Mutating a minibinder against Endothelial differentiation-related factor 1

The target is Endothelial differentiation-related factor 1: MGAAGQNKQHSITKNTAKLDRETEELHHDRVTLEVGKVIQRGRQSKGLTQKDLATKINEKPQVIADYESGRAIPNNQVLGKIERAIGLKLRGKDIGKPIEKGPKAK

The starting binder is: SNLAEYRVEFIINSILDMYQESKGKKKRRAKRLIELAYRLIGKKITERQFDRIYKIFRNENPSEKDLDKLERLIKKLERQ

Computed backbone of the complex, before any changes:
């Protein structure tokens, strides 16, 4: 009951105010819209489907879907694997910027 | 960023993935579904509506019944 009281207040904000720009802070524990967009677009620029990317990083396809839709609780190991696979930063200040390896010739 | 636009973009791209991975009859169906999904551009899609469609795409191998449901959901959103 105690957790429900405080979580209720947070949950109500998450459910009702959600999905507007303000709610991005209320979703700290999930992949942001920006990160999800970078993953999707970076993956597509390499010609990979969600299944292809999942196979490449040894994860189930639904993991990629969860990350791209903003429903995943991010895992640093999974994010690192995605970063390496698509060649783009997904953490820190420079989200969407290239790492070292180019998307294709390398 | 524009959440409504991203939700439509996610739906279109998810069907495109299915199209790329499919052959024959399923591939032709995916192509028609992409065309229907383009009609959602500019529409407002609530999180609850999006979640129903997203759950279909979490399925590694959607059945014909799943695709029937996806089509009905897209058409319903178009009619709003």
């Amino acid at each position: 009951m105690g957790a429900a009281g405080q979580n209720k207040q947070h949950s109500i904000t998450k459910n009702t105010a959600k999905l507007d720009r303000e709610t991005e802070e209320l979703h700290h524990d999930r992949v942001t819209l920006e990160v999800g967009k970078v993953i999707q677009r970076g993956r597509q620029s390499k010609g990979l489907t969600q299944k292809d990317l999942a196979t490449k990083i040894n994860e189930k396809p639904q993991v990629i879907a969860d990350y791209e839709s903003g429903r995943a609780i991010p895992n640093n190991q999974v994010l690192g694997k995605i970063e390496r696979a698509i060649g783009l930063k997904l953490r820190g200040k420079d989200i969407g910027k290239p790492i070292e390896k180019g998307p294709k010739a390398k | 960023s524009n959440l409504a636009e991203y939700r439509v973009e996610f739906i279109i791209n998810s069907i495109l993935d299915m199209y790329q991975e499919s052959k024959g009859k399923k591939k032709r169906r995916a192509k028609r579904l992409i065309e229907l999904a383009y009609r959602l551009i500019g529409k407002k899609i609530t999180e609850r509506q999006f979640d129903r469609i997203y759950k279909i795409f979490r399925n590694e191998n959607p059945s014909e019944k799943d695709l029937d449901k996806l089509e009905r959901l897209i058409k319903k959103l178009e009619r709003q």

All structures and effects on binding here are computed predictions, and none has been measured.

Would you expect histidine in place of Asp17 to help this binder engage the target? In the starting design, which serves as the template until a mutant beats it, Asp17 forms a salt bridge with target Arg43, rests against Thr49 and hydrogen-bonds to the Gln50 backbone. No, it is predicted to hinder engagement. No reliable binding arrangement emerges, probably because a bulky, mostly neutral ring cannot reproduce the carboxylate's bonds.

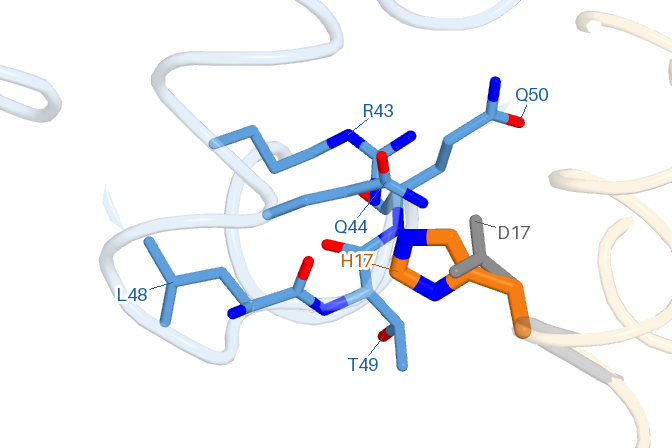
Histidine in place of Asp17 is overlaid on the template's pose near target Arg43, Thr49 and Gln50, with the old side chain gray, the new one orange and target residues blue. Only one of the repeated predictions is pictured each time, with dashes for its possible hydrogen bonds; the description keeps to bonds found in a majority of the models.

Is complex formation favoured or disfavoured by leucine in place of Phe10 with tyrosine in place of Asn13? Phe10 lies against target Glu68 and Ser69, while Asn13 hydrogen-bonds to target Gln40 and Gln44. Disfavoured, by prediction. The mutant's placement is uncertain. Leucine may cover too little surface, or tyrosine may crowd the glutamines.

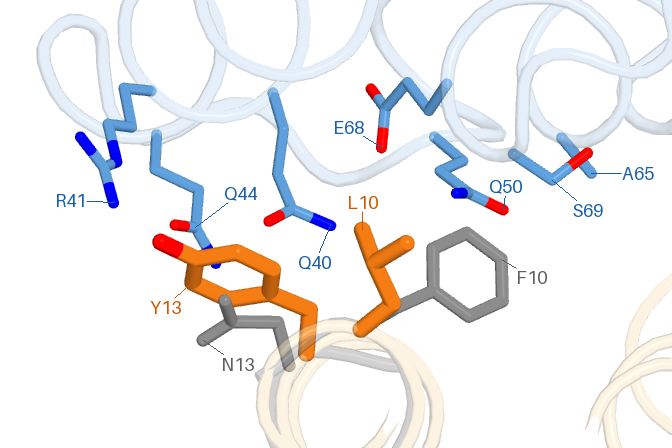
Leucine at 10 and tyrosine at 13 are overlaid on the template's pose near target Gln40, Gln44, Glu68 and Ser69.

Does binding drop with valine in place of Glu21 and asparagine in place of Asp51? Glu21 hydrogen-bonds to target Thr49 and pairs with Lys51, close to the like-charged Asp52; binder Asp51 pairs with target Arg71. Yes, predicted binding drops. The complex is poorly defined, plausibly because neither replacement can form a salt bridge.

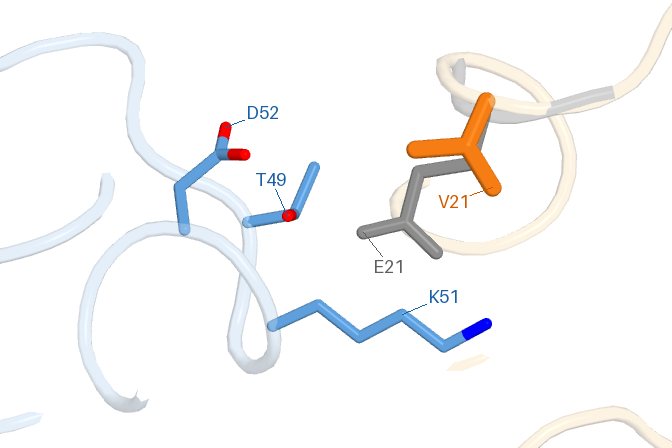
Valine in place of Glu21 is overlaid on the template's pose near target Thr49, Lys51 and Asp52.

With tyrosine in place of Leu16 and asparagine in place of Glu47, does the binder hold on as well as before? Leu16 has no lasting target contact, while Glu47, on the third helix, pairs with target Arg71. No, it is expected to hold on less well. New contacts cannot be assigned, and either the lost charge or the added ring could be responsible.

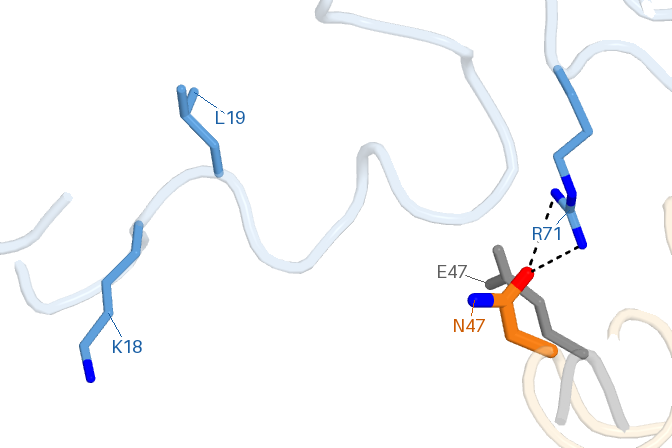
Asparagine in place of Glu47 is shown with target Lys18, Leu19 and Arg71.

Does aspartate in place of Glu9 help, hurt or make no difference? Glu9 reaches from the first helix to form a salt bridge with target Arg41. It hurts predicted binding. The mutant has no dependable position on the target. Since the charge is unchanged, the shorter reach is a likely cause.

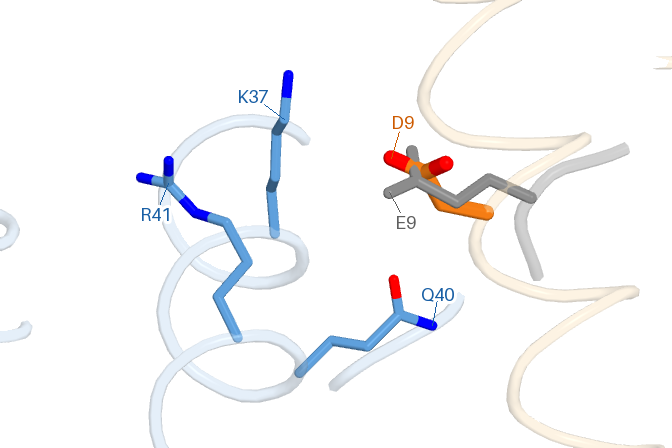
Aspartate in place of Glu9 is shown with target Lys37, Gln40 and Arg41.

Would you expect tyrosine in place of Arg7, a first-helix residue without a consistent target contact, to help engagement? No, it is predicted to hinder it. The binding arrangement becomes uncertain, a result the contacts do not explain.

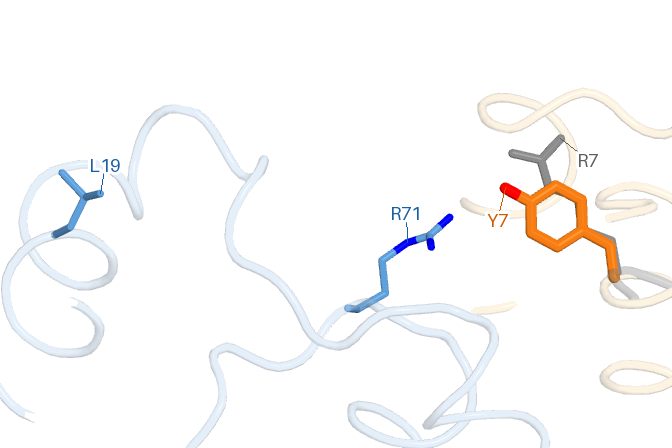
Tyrosine in place of Arg7 is shown with target Leu19 and Arg71.

Is complex formation favoured by glutamate in place of Asp17, the residue that links target Arg43 and the Gln50 backbone? It is computed to be disfavoured. No clear fit is found, although the charge is preserved. With histidine also faring worse, this site seems to need an acid of aspartate's particular length.

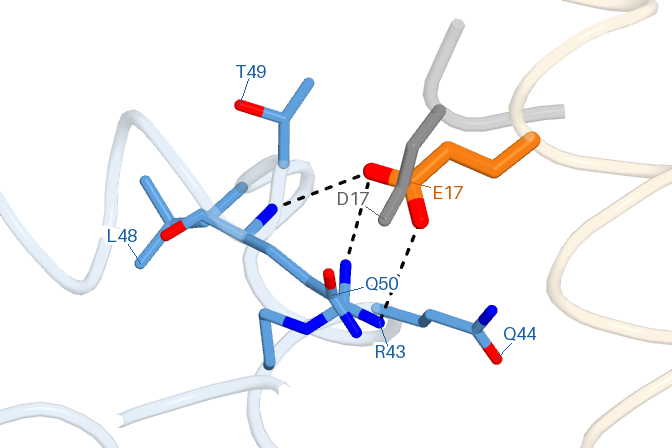
Glutamate in place of Asp17 is shown with target Arg43, Thr49 and Gln50.

Does binding drop with alanine in place of Arg7 and glutamine in place of Glu21? Arg7 has no regular partner, while Glu21 meets target Thr49 and Lys51. Yes, modelled binding drops. The mutant cannot be placed reliably. Glutamine keeps the length but loses the charge, which may matter beside target Lys51, though the alanine could also contribute.

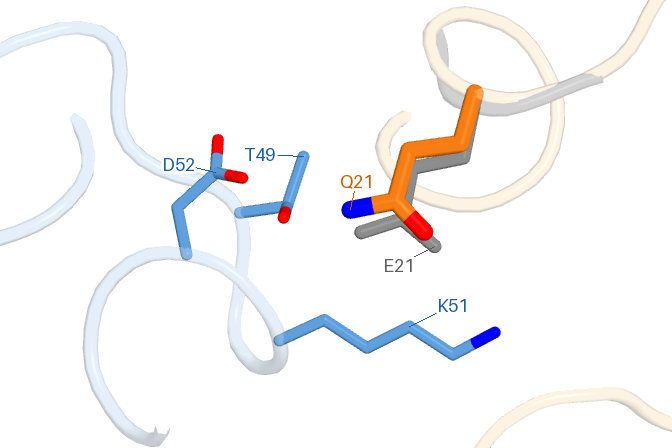
Glutamine in place of Glu21 is overlaid on the template's pose near target Thr49, Lys51 and Asp52.

Does the binder hold on as well with lysine in place of Tyr6 and tyrosine in place of Phe10? Tyr6 nestles against target Leu33, Gly36 and Lys37 and hydrogen-bonds to the Gly36 and Glu68 backbones; Phe10 covers target Glu68 and Ser69. No, its predicted hold is weaker. The new contacts are unresolved. Flexible lysine probably cannot replace a ring that both packs and positions a hydroxyl, but the effect at position 10 cannot be separated out.

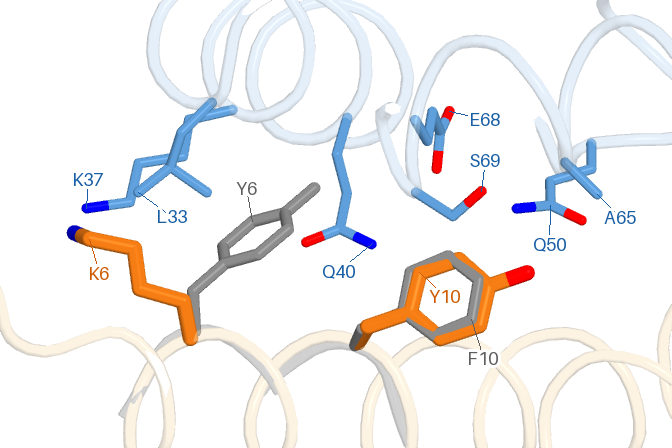
Lysine at 6 and tyrosine at 10 are overlaid on the template's pose near target Leu33, Lys37, Glu68 and Ser69.

How would you rate glutamate in place of Lys76, a fourth-helix residue outside the interface: helpful, harmful or neutral? About neutral, by prediction, so the template stays. The glutamate also finds no target partner, which probably explains why the charge reversal is tolerated.

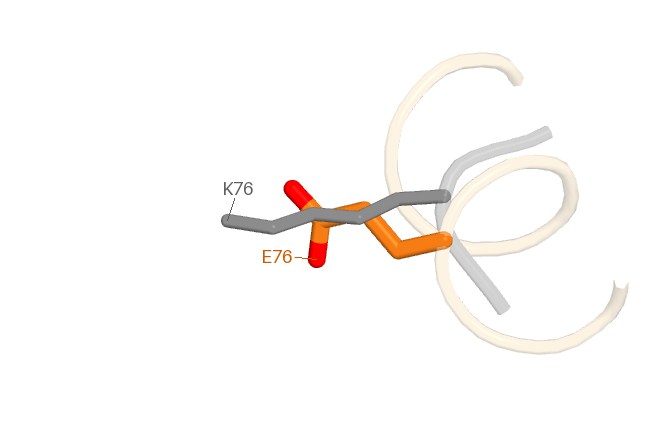
Glutamate in place of Lys76 is shown, with no target residue close enough to draw.

Would you expect serine in place of Glu21 and arginine in place of Glu47 to help engagement? These glutamates pair with target Lys51 and Arg71, respectively. No, the mutations are expected to hinder it. No trustworthy complex emerges. Neither salt bridge can survive, and the new arginine may repel target Arg71.

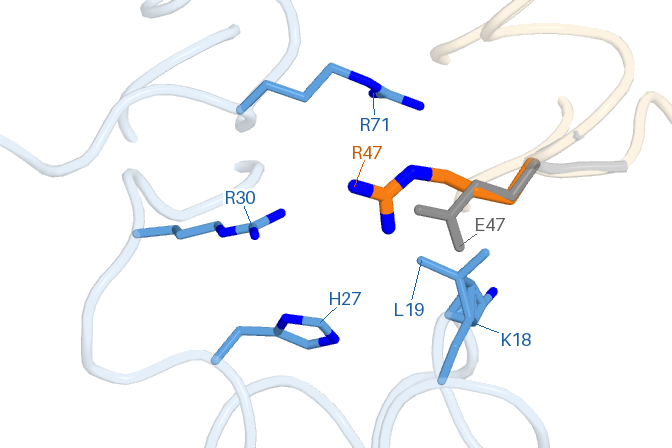
Arginine in place of Glu47 is overlaid on the template's pose near target His27, Arg30 and Arg71.

Is complex formation favoured or disfavoured by phenylalanine in place of Ile53, a third-helix residue with no persistent target contact? Favoured, according to the prediction, and this mutant becomes the template. Phe53 makes no lasting contact either, so any explanation is indirect; it might help seat the helix carrying binder Phe50 and Tyr54.

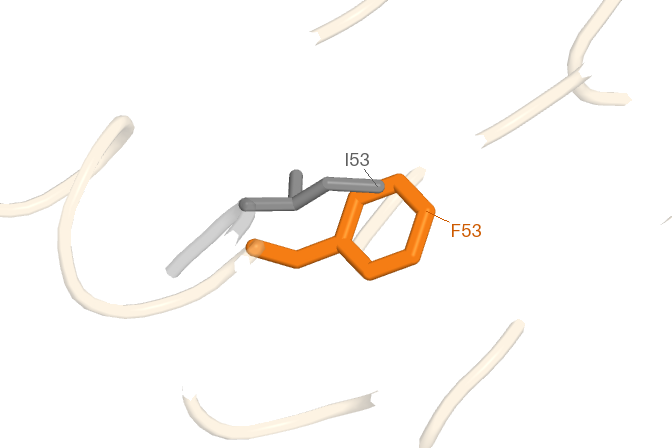
Phenylalanine in place of Ile53 is shown, with no target residue near enough to draw.

Does binding drop with aspartate in place of Asn2 and leucine in place of Glu60? Asn2 grazes target Leu33, and Glu60, in a loop, leans on target Pro61. No, predicted binding climbs, and both mutations join the template. Asp2 has no regular contact, Leu60 meets target Pro61 and Gln62, and binder Tyr6 gains contact with target Gln40. Leucine may suit the nonpolar proline ring better, although this pair cannot show which mutation deserves credit.

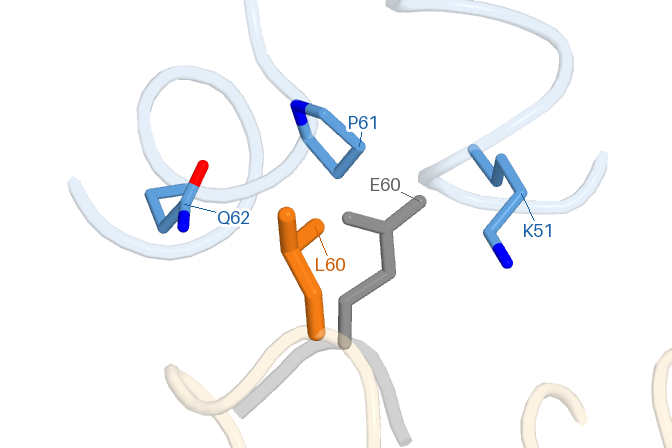
Leucine in place of Glu60 is shown with target Lys51, Pro61 and Gln62.

Does the binder hold on as well with aspartate in place of Asn13 and glutamate in place of Leu16? Asn13 hydrogen-bonds to target Gln40 and Gln44, and Leu16 just brushes the latter. No, it is predicted to hold on far less well. Its placement becomes unreliable. Aspartate lacks asparagine's hydrogen-bond donor, and two extra acids near binder Asp17 may concentrate too much negative charge.

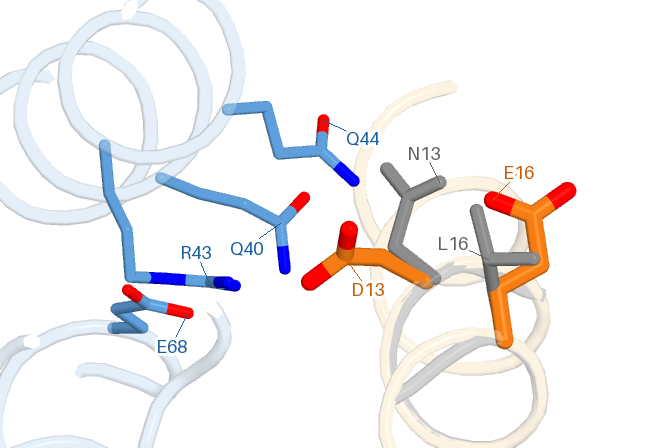
Aspartate at 13 and glutamate at 16 are overlaid on the template's pose near target Gln40, Arg43, Gln44 and Glu68.

Is methionine in place of Leu3, together with lysine in place of Glu9, helpful, harmful or neutral? Leu3 sits against target Leu33, and Glu9 pairs with target Arg41. Very harmful to predicted binding. No convincing arrangement remains. Lysine probably turns attraction to the arginine into repulsion, and methionine may add a packing cost.

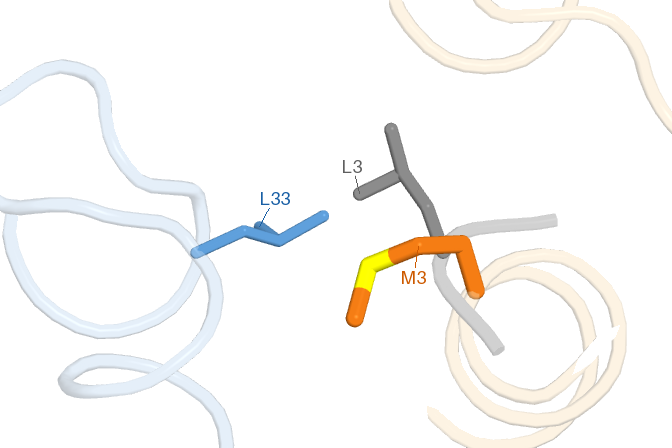
Methionine in place of Leu3 is shown with target Leu33.

Would you expect restoring asparagine in place of Asp2, which has no stable target partner, to help engagement? No, it is predicted to hinder it, so Asp2 stays. Asparagine makes no lasting contact either. This isolates a benefit from aspartate that the contacts do not explain; perhaps its charge stabilises the start of the helix or attracts the positively charged target from a distance.

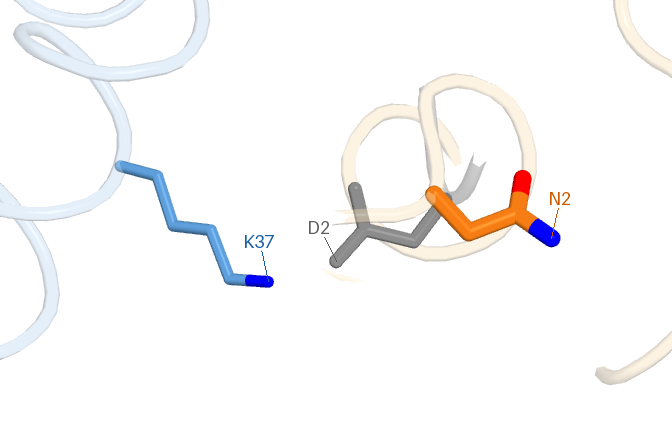
Asparagine in place of Asp2 is shown with target Lys37.

Is complex formation favoured or disfavoured by threonine in place of Ser14 with leucine in place of Phe57? Ser14 only skims target Gln50, and Phe57 has no consistent contact. Strongly favoured in the prediction, and both enter the template. Thr14 hydrogen-bonds to target Gln50, and Leu57 lightly touches target Ala65. Binder Tyr6 gains packing against target Gly36, while Leu60 loses target Gln62. Threonine's branch may orient its hydroxyl better, though the smaller side chain at 57 could also improve the fit.

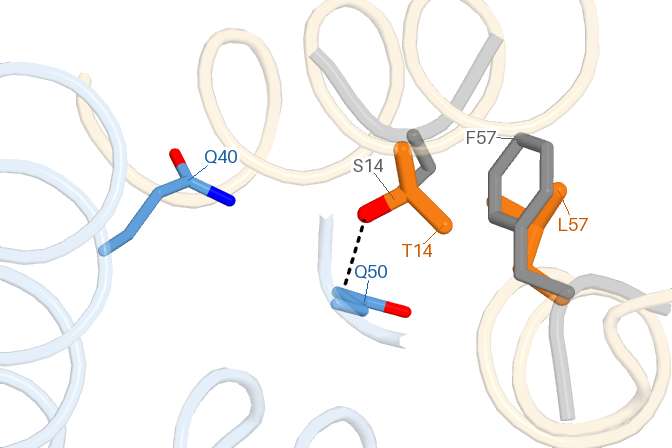
Threonine at 14 and leucine at 57 are shown with target Gln40 and Gln50.

Does binding drop with serine back in place of Thr14 and isoleucine back in place of Phe53? Thr14 hydrogen-bonds to target Gln50, while Phe53 has no regular target partner. Yes, predicted binding drops sharply, and the template is kept. Serine makes only glancing contact with Gln50, and Ile53 gains no partner. The lost hydrogen bond plausibly adds to the loss of Phe53, which helps when introduced alone.

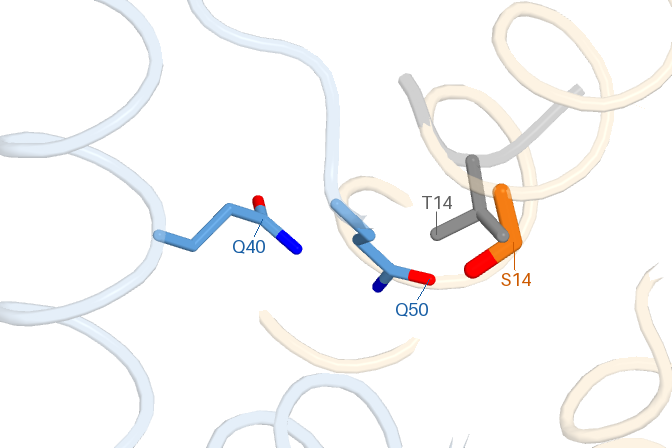
Serine in place of Thr14 is shown with target Gln40 and Gln50.

Does the binder hold on as well with threonine in place of Arg7 and glutamine in place of Asp51? Arg7 now brushes target Leu33, and Asp51 forms a salt bridge with target Arg71. No, its computed hold is far weaker. The mutant cannot be positioned with confidence. Losing the salt bridge is a plausible cause, but every mutant that replaces Arg7 also fares worse.

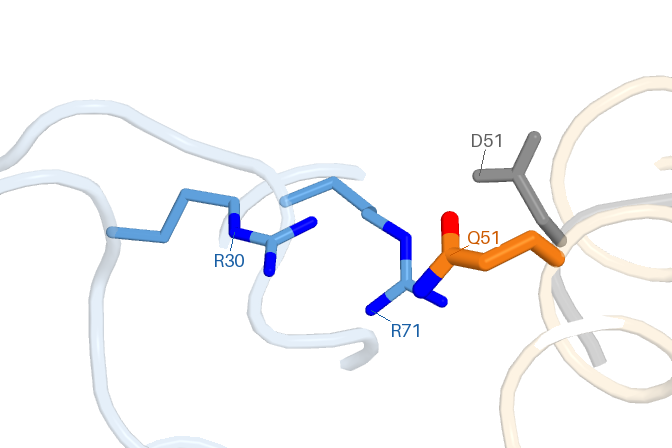
Glutamine in place of Asp51 is overlaid on the template's pose near target Arg30 and Arg71.

The best design carries Asp2, Thr14, Phe53, Leu57 and Leu60, has a confidently modelled interface and is predicted to bind far better than the start: SDLAEYRVEFIINTILDMYQESKGKKKRRAKRLIELAYRLIGKKITERQFDRFYKILRNLNPSEKDLDKLERLIKKLERQ

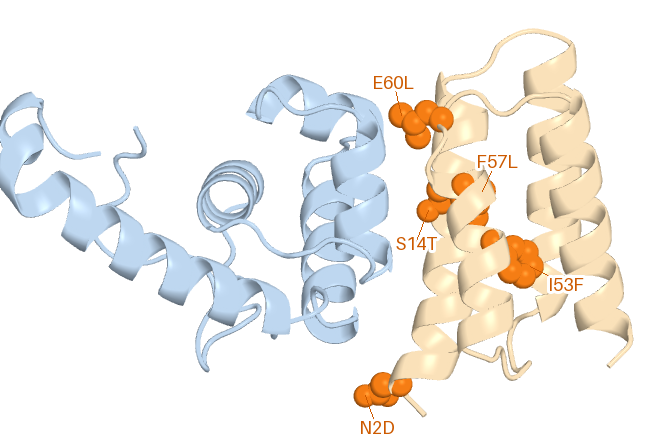
The whole final complex is shown with the target pale blue, the binder pale orange and side chains that differ from the start as orange spheres.

What does this target want from a binder? On the first helix, the predictions favour nonpolar and aromatic packing: Leu3 and Tyr6 around target Leu33, and Phe10 against target Glu68 and Ser69. Further along they favour closely fitted polar groups: an amide at 13 for target Gln40 and Gln44, threonine at 14 for target Gln50, aspartate at 17 for target Arg43, and glutamate at 21 beside target Thr49 and Lys51.

On the third helix, the best model has acids at 47 and 51 paired with target Arg30 and Arg71. Binder Phe50 and Tyr54 cover target Ser69 and Arg71, and binder Arg58 pairs with target Asp66, though no mutant tests these three. The predictions also favour Asp2 and Phe53 away from direct contact, while Leu57 and Leu60 are supported only as members of paired mutations. They argue against neutralising or reversing the acids that face the target's positive charges, changing side-chain length at 9 or 17, and adding acids at 13 and 16 together.